The target is a DUF6970 domain-containing protein from Fibrella: MSRLFVYLVLIALAGLSCKNEHVLANVPACIRQRIQQLEAAPVRNPPGSVYRYTYKGKSVYYLPPDCCDQFSELIDETCTALCAPDGGLGGSGDGRCPDFWTEATNRELIWQDPRK

The starting antibody Fv, numbered sequentially along each chain: VH: QVQLQESGPGLVKPSETLSLTCTVSGGSSERTVYTRGWIRQPPGKGLEWIGSIFDSGTAFYNPSLKSRVTISVDTSKNQFSLKMNSMTAADTAVYYCARIELEILGPGTLRPKNYKDYWGQGTLVTVSS VL: QSALTQPPSVSGAPGQRVAISCTGSSANIGASSRIHWYQQLPRTAPKLLIYGNNKRASGVPDRFSGSQSGTSASLVITGLQPEDEADYFCQSNGSRPYIQVFGTGTKVTVL

Here is the predicted structure of the unmutated complex.
């Protein structure tokens, strides 16, 4: 009885933890796969995250760089790499999207790694 | 291996324009160019970044110099250059060109494995009346 | 415009440990700062020594190490050698500005 009740409660809490699954359902499958890869990998420094922006009329996904010489990633809805807006040795990215920080709008946190 | 050499006048009159060229020879098959830049060092003083340019053509400049500096690349001659307008005595310095190359972790990725810097030997530019 | 602050000089005997501080404001050194260190031997161009706060450039001995905390960074040389006598510069690019700022420089003297 108590063990079965505990399992059912854990399933219900997992269901409540997936309350934001509907919001994440508007996120392309390839982005969810990238999030799963980040969750499976060692925690980044700072902990990883994924943001969505509107850029040049399209939804794009920004992954902040790992410390401290790594590029950030800006990818489109098909998970095709567009550029690195920042990161790298000089912190200025790869120079392929210099207008990103001035033109991008509608910044939205999609996922934040809870590990510390 | 990769060698950089600055060329240009060593003496510039006040208010005139400095024009320097960095000529690059040699190359690494395992690395790609990341940035090209100009750095200066007044005699007996520290380093000051002037600006950098990426292969995309995007350039970034020191805000205190931005109004009078232009960096450009001539890929056909394997050269990049610096123009600095309105020179004053405060601009007297050794001018270095530098190139940073990126080595990737492996095929099919752009993740950095390491960075390698190359510098010219420097050229003294004196601004005197 | 503003430089990162370093001590003008430090010294040590061969085999000793020296540390060089690099201090800035939150505008120059912040939580996401990337601190690099350059070694400049007498009458030569600078050379990248440490990048990304604590990673050694190719060919740099493991007696060189870097760290960063808050608005401060440090270069440590253990087992000091005569060939380590040089000027050392930190460099930061701040949080978001695509701006490179060098420190004031530190002369290391080997006694």
């Amino acid at each position: 009885m108590s063990r079965l009740f505990v399992y059912l409660v854990l399933i219900a809490l997992a269901g409540l933890s997936c309350k934001n699954e509907h919001v994440l359902a508007n996120v392309p499958a390839c982005i969810r796969q990238r999030i799963q890869q980040l969750e499976a990998a060692p925690v980044r420094n700072p902990p990883g995250s994924v943001y969505r922006y509107t850029y040049k009329g399209k939804s794009v996904y920004y992954l902040p760089p790992d410390c401290c010489d790594q590029f950030s990633e800006l990818i489109d809805e098909t998970c095709t790499a567009l550029c690195a807006p920042d990161g790298g040795l000089g912190g200025s990215g790869d120079g392929r999207c210099p207008d990103f920080w001035t033109e991008a709008t509608n910044r939205e946190l999609i996922w934040q790694d809870p590990r510390k | 291996q990769v060698q950089l050499q600055e060329s240009g006048p060593g003496l510039v009159k006040p208010s005139e324009t400095l024009s320097l060229t960095c000529t690059v020879s040699g190359g690494s098959s395992e690395r790609t160019v990341y940035t090209r830049g100009w750095i200066r060092q007044p005699p007996g003083k520290g380093l000051e970044w002037i600006g950098s340019i990426f292969d995309s053509g995007t350039a970034f400049y020191n805000p205190s110099l931005k109004s009078r500096v232009t960096i450009s690349v001539d890929t056909s001659k394997n050269q990049f250059s610096l123009k600095m307008n309105s020179m004053t005595a405060a601009d007297t310095a050794v001018y270095y060109c530098a190139r940073i190359e990126l080595e990737i972790l492996g095929p099919g990725t752009l993740r950095p494995k390491n960075y390698k810097d190359y510098w010219g030997q420097g050229t003294l530019v004196t601004v005197s009346s | 415009q503003s430089a990162l602050t370093q001590p003008p000089s430090v010294s040590g005997a061969p085999g000793q440990r020296v540390a060089i501080s690099c201090t800035g404001s939150s505008a120059n050194i912040g939580a996401s700062s990337r601190i690099h260190w350059y070694q400049q031997l007498p009458r030569t161009a600078p050379k990248l020594l440490i990048y990304g706060n604590n990673k050694r450039a190719s060919g740099v001995p493991d007696r060189f190490s870097g760290s960063q905390s808050g608005t401060s960074a440090s270069l440590v040389i253990t087992g000091l050698q005569p060939e380590d006598e040089a000027d050392y510069f930190c460099q930061s690019n701040g949080s978001r500005p695509y701006i490179q700022v060098f420190g004031t420089g530190t002369k290391v003297t080997v006694l």

Nothing here comes from a measurement; every structure and every effect on binding is a prediction.

I'd call G to K at VL position 52 a big loser for predicted binding. G52, in CDR-L2, only grazes target C68, and with lysine there the model cannot place the antibody reliably. A long, charged side chain may not fit where there was none, but that is an inference. The starting design remains the parent sequence.

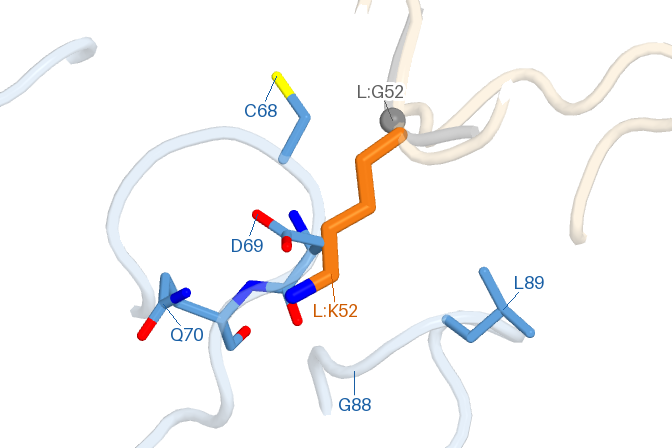
G to K at VL position 52, overlaid on the parent pose near target C68, D69 and L89, with the old residue gray, the new one orange and the target blue. In every panel, a dashed line is a polar contact in that particular model; the text counts only contacts that most of the models share.

Y to G at VL position 51, compared with the parent sequence, is predicted to reduce affinity. This framework tyrosine rests against target D69 and L89. Glycine has no side chain to cover that surface, a likely cost, although the design's pose is too uncertain to confirm it. Y51 stays.

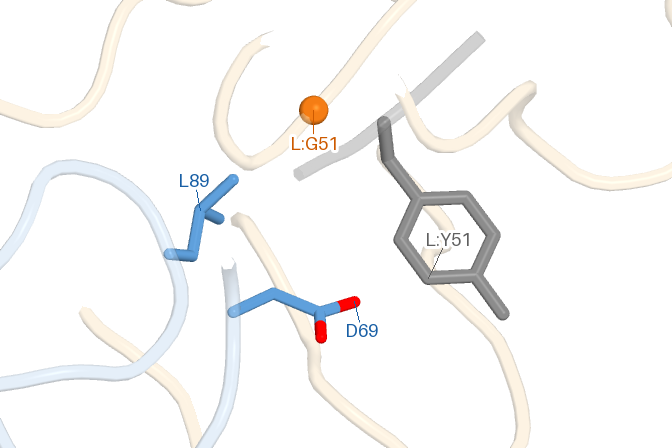
Y to G at VL position 51, beside target D69 and L89.

Swap in Y to R at VH position 34, T to S at VH position 58 and Y to W at VL position 51, and the antibody ends up a weaker predicted binder. In the parent sequence, VH Y34 touches target F71 and hydrogen-bonds to the backbone of target G93. VH T58 bonds to the backbone of target G95 and packs against it and P98, while VL Y51 covers target D69 and L89. With all three disturbed and no dependable pose, I can't single out a culprit. None is kept.

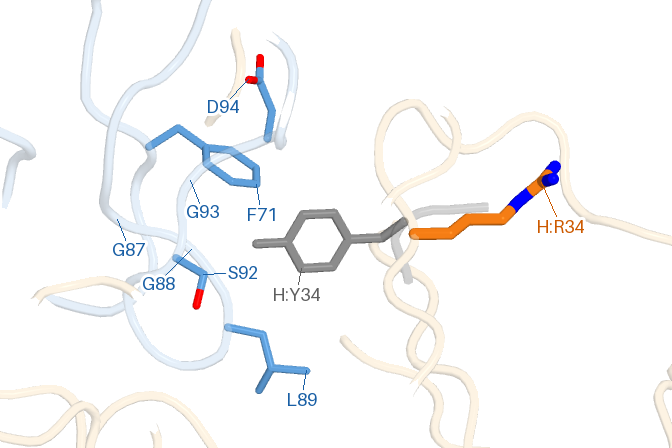
Y to R at VH position 34, with target F71, G93 and D94 among the residues drawn.

I'd call L to Q at VH position 102 a winner for predicted binding. The CDR-H3 leucine contacts only target F71. Glutamine keeps that contact, adds packing against target G88 and L89, and hydrogen-bonds to the L89 backbone. Its amide probably suits a site where exposed backbone lies next to hydrophobic side chains.

The surroundings shift too: VH V33 picks up target F71 and D94, and VH F54 reaches target G93. Meanwhile VH Y34 loses its contacts with target F71 and G93, and VH Y115 loses its bond to the target L89 backbone. This design becomes the parent sequence.

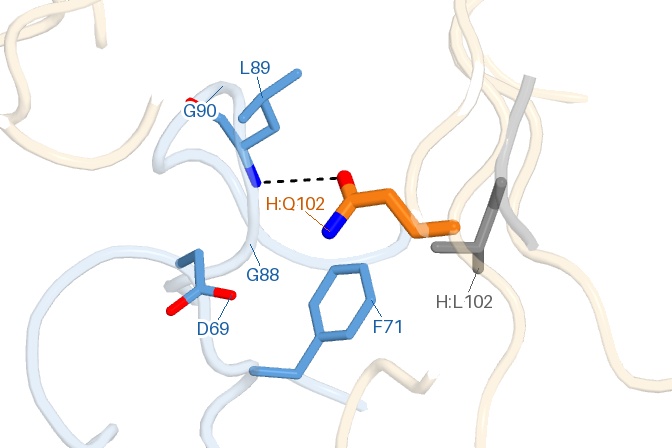
L to Q at VH position 102, beside target F71, G88 and L89.

T to L at VH position 109, R to Y at VH position 111 and Y to I at VL position 98 are together predicted to reduce affinity sharply. VH T109 has no steady contact, VH R111 sits near the like charge of target R44, and VL Y98 lies against target G91 and S92. Any relief from charge repulsion is apparently outweighed, perhaps by losing the VL ring, but there is no trustworthy pose to check. The parent sequence stands.

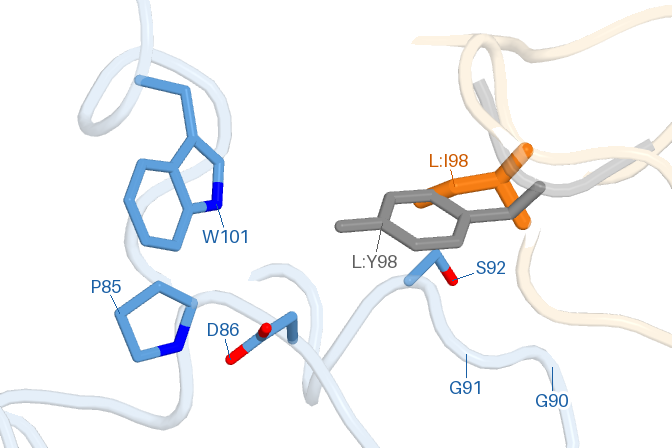
Y to I at VL position 98, near target G91, S92 and W101.

Swap in Y to W at VH position 115 and the antibody is expected to bind far more weakly. The tyrosine hydrogen-bonds to both the side chain and backbone of target D69, and packs against target D69 and L89. Tryptophan is bulkier and lacks the hydroxyl, which may matter in this particular sequence, though the model settles on no clear pose. The substitution is not adopted here.

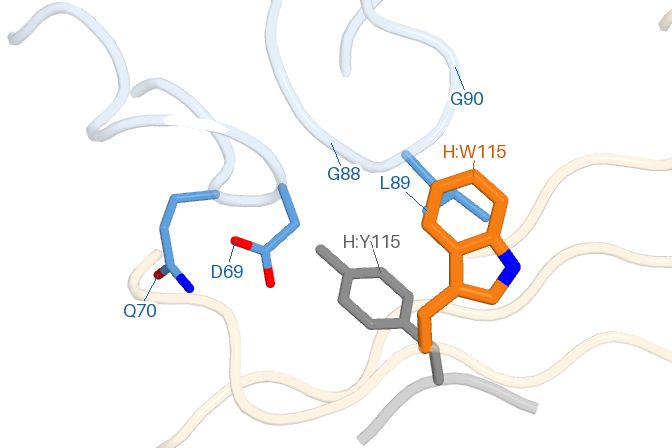
Y to W at VH position 115, overlaid on the parent pose near target D69, Q70 and L89.

I'd call the combination of I to S at VH position 100, Y to R at VH position 115 and N to H at VL position 93 a heavy loser for predicted binding. All three original residues meet target L89: VH I100 and Y115 pack against it, and VL N93 bonds to its backbone. I suspect the design dismantles the site around that leucine, but it cannot be placed with confidence and the effects cannot be separated. All three are dropped.

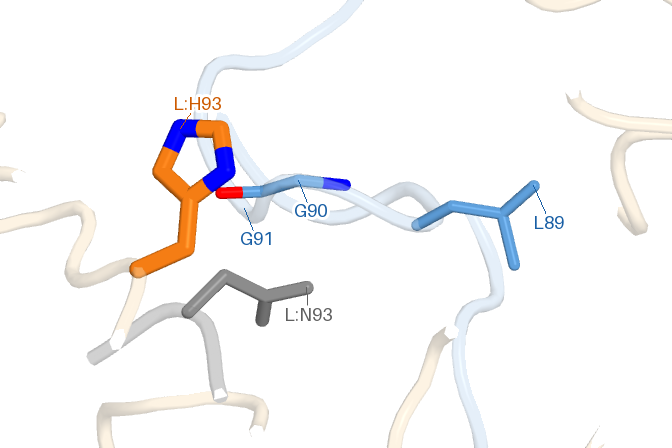
N to H at VL position 93, beside target L89, G90 and G91.

R to F at VL position 96, compared with the parent sequence, is predicted to lower affinity. Both side chains lie against target W101, so the contacts don't explain the difference. R96 stays.

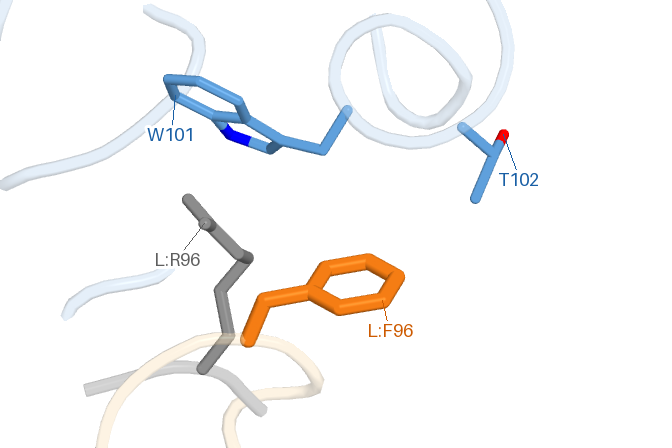
R to F at VL position 96, near target W101 and T102.

Swap in Y to T at VL position 98 and you get a weaker predicted binder. Threonine keeps contact with target S92 and hydrogen-bonds to it, but no longer covers target G91. Elsewhere, VL Q100 loses its bond to the target G90 backbone, while VH F54 gains target S92 and VH Y115 regains its bond to the target L89 backbone. My reading is that a broad ring serves this flat, glycine-rich stretch better than the new bonds do. Y98 is retained.

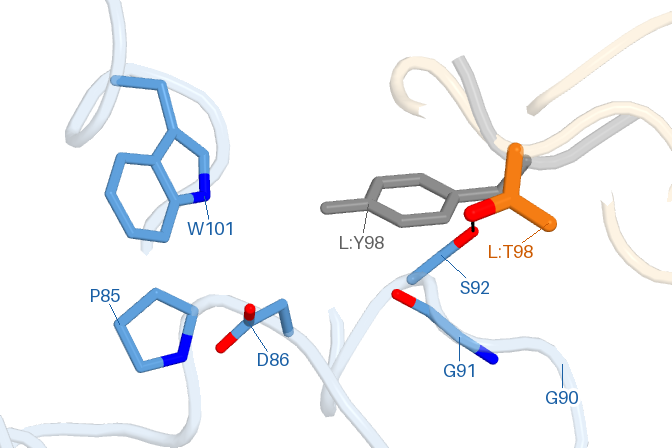
Y to T at VL position 98, near target G91, S92 and W101.

I'd call P to S at VH position 112 a winner for modelled binding. Proline packs against target Q70 and F71, whereas serine gives up that packing and bonds to Q70 through its own backbone. Proline has no backbone NH and restricts loop shape, so replacing it plausibly lets CDR-H3 make this bond. S112 joins Q102 in the VH of the parent sequence.

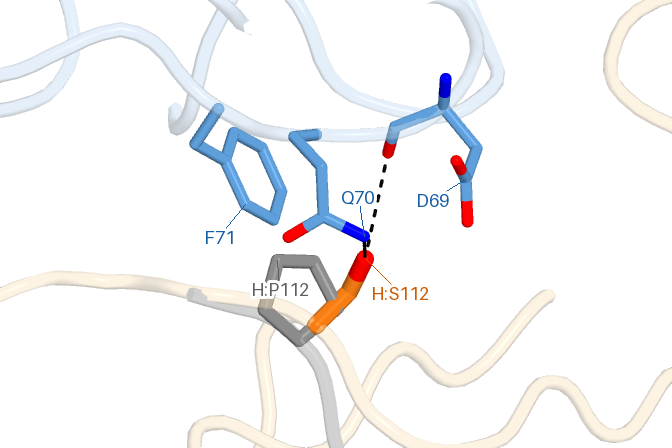
P to S at VH position 112, beside target D69, Q70 and F71.

V to N at VH position 33, set against that parent sequence, is predicted to reduce affinity. Valine touches target F71 and D94, while asparagine holds no steady contact, and VH Q102 also loses target G88. A small hydrophobic side chain seems the better neighbour for the phenyl ring, and V33 stays.

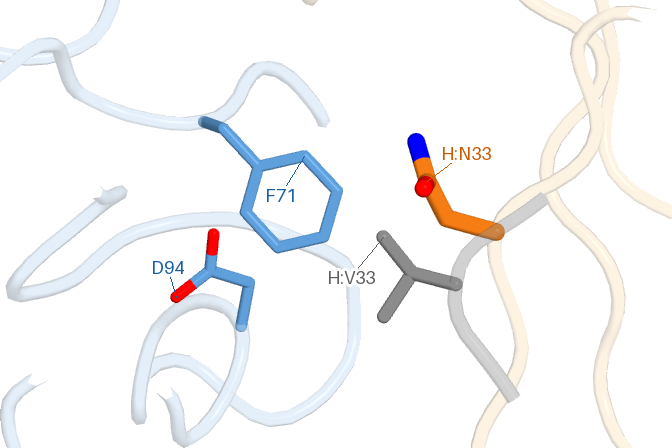
V to N at VH position 33, beside target F71 and D94.

Swap in F to L at position 54, F to H at position 60 and I to L at position 100, all in VH, and predicted binding ends up weaker. F54 lies along target G93 to G95 and F60 against target S92, but their replacements only brush that stretch. VH T58 loses its hold on target G95, and VH Y115 its bond to the target D69 backbone.

There are gains: VH L100 packs better against target L89, VH S56 packs against target G95, and VL Y98 bonds to target W101. These apparently don't repay the losses, which centre on CDR-H2, and the parent sequence is unchanged.

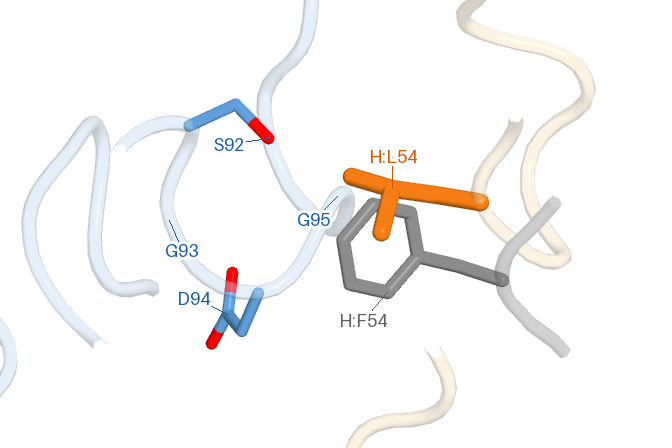
F to L at VH position 54, along target S92, G93, D94 and G95.

I'd call the set of T to N at VH position 35, Y to W at VH position 115 and Q to R at VL position 100 a predicted winner. VH N35 grazes target G90 and S92, where threonine had no steady contact. VH W115 still packs against target D69 and L89, without tyrosine's hydrogen bonds. VL R100 only skims target G90, whose backbone glutamine had bonded to. Nearby, VL L48 gains packing against target L89 as VL H36 loses it. VL Y51 and K55 gain target C68, and K55 gives up its packing and salt bridge with target D69.

The same tryptophan fared very badly alone, before VH S112 was present, so context evidently matters. Repacking around target L89 and C68 may explain the gain, but no single substitution can take the credit. All three enter the parent sequence.

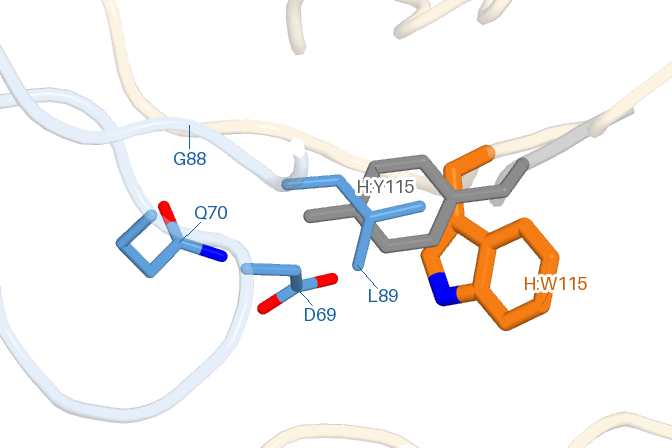
Y to W at VH position 115, beside target D69, Q70, G88 and L89.

L to P at position 110, R to N at position 111 and S to N at position 112, all in VH, are predicted to cut affinity severely. In the parent sequence, L110 packs against target E73, C83 and A84. R111, though still near target R44, forms a salt bridge with target D66 and touches target Q70, to which the S112 backbone also bonds. The design yields no reliable pose. Proline may distort the loop, and asparagine cannot keep the salt bridge, but neither effect is isolated. None is kept.

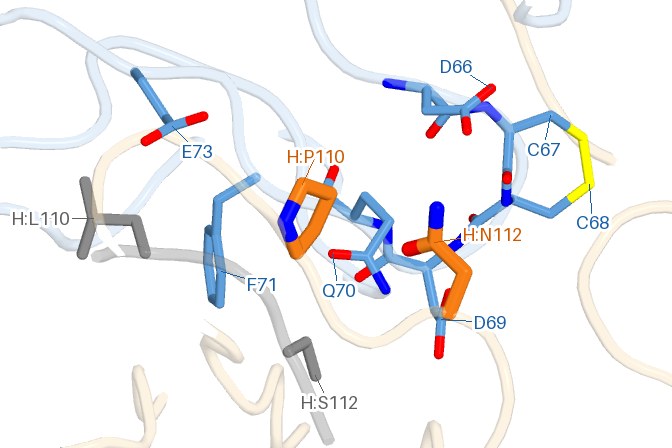
L to P at VH position 110 and S to N at VH position 112, overlaid on the parent pose near target D66, Q70 and E73.

The best design overall carries N35, Q102, S112 and W115 in VH and R100 in VL. It has a confidently modelled interface and is predicted to bind far better than the start: VH: QVQLQESGPGLVKPSETLSLTCTVSGGSSERTVYNRGWIRQPPGKGLEWIGSIFDSGTAFYNPSLKSRVTISVDTSKNQFSLKMNSMTAADTAVYYCARIEQEILGPGTLRSKNWKDYWGQGTLVTVSS VL: QSALTQPPSVSGAPGQRVAISCTGSSANIGASSRIHWYQQLPRTAPKLLIYGNNKRASGVPDRFSGSQSGTSASLVITGLQPEDEADYFCQSNGSRPYIRVFGTGTKVTVL

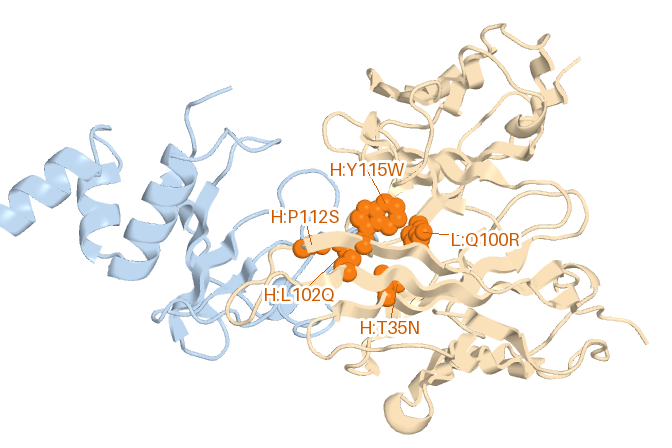
The final complex, with the target pale blue, the antibody pale orange and the side chains that differ from the start as orange spheres.

The predictions favor a binder that surrounds target L89 with hydrophobic and aromatic side chains (VH I100 and W115, VL L48 and Y51) while polar ones bond to its backbone (VH Q102, VL H36 and N93). Along target G91 to G95 they favor rings at VH 54, VH 60 and VL 98, with small hydroxyl residues at VH 56 and 58, although of these only VL 98 was tested alone. They also prefer valine at VH 33 beside target F71, and serine over proline at VH 112 beside target Q70.

On the same predictions, I'd avoid lysine at VL 52, phenylalanine at VL 96, stripping the rings from VL 51 or 98, and rewriting VH 110 to 112 wholesale. Tryptophan at VH 115 is favored only in the company it has here, so I'd keep it together with VH N35, VH S112 and VL R100.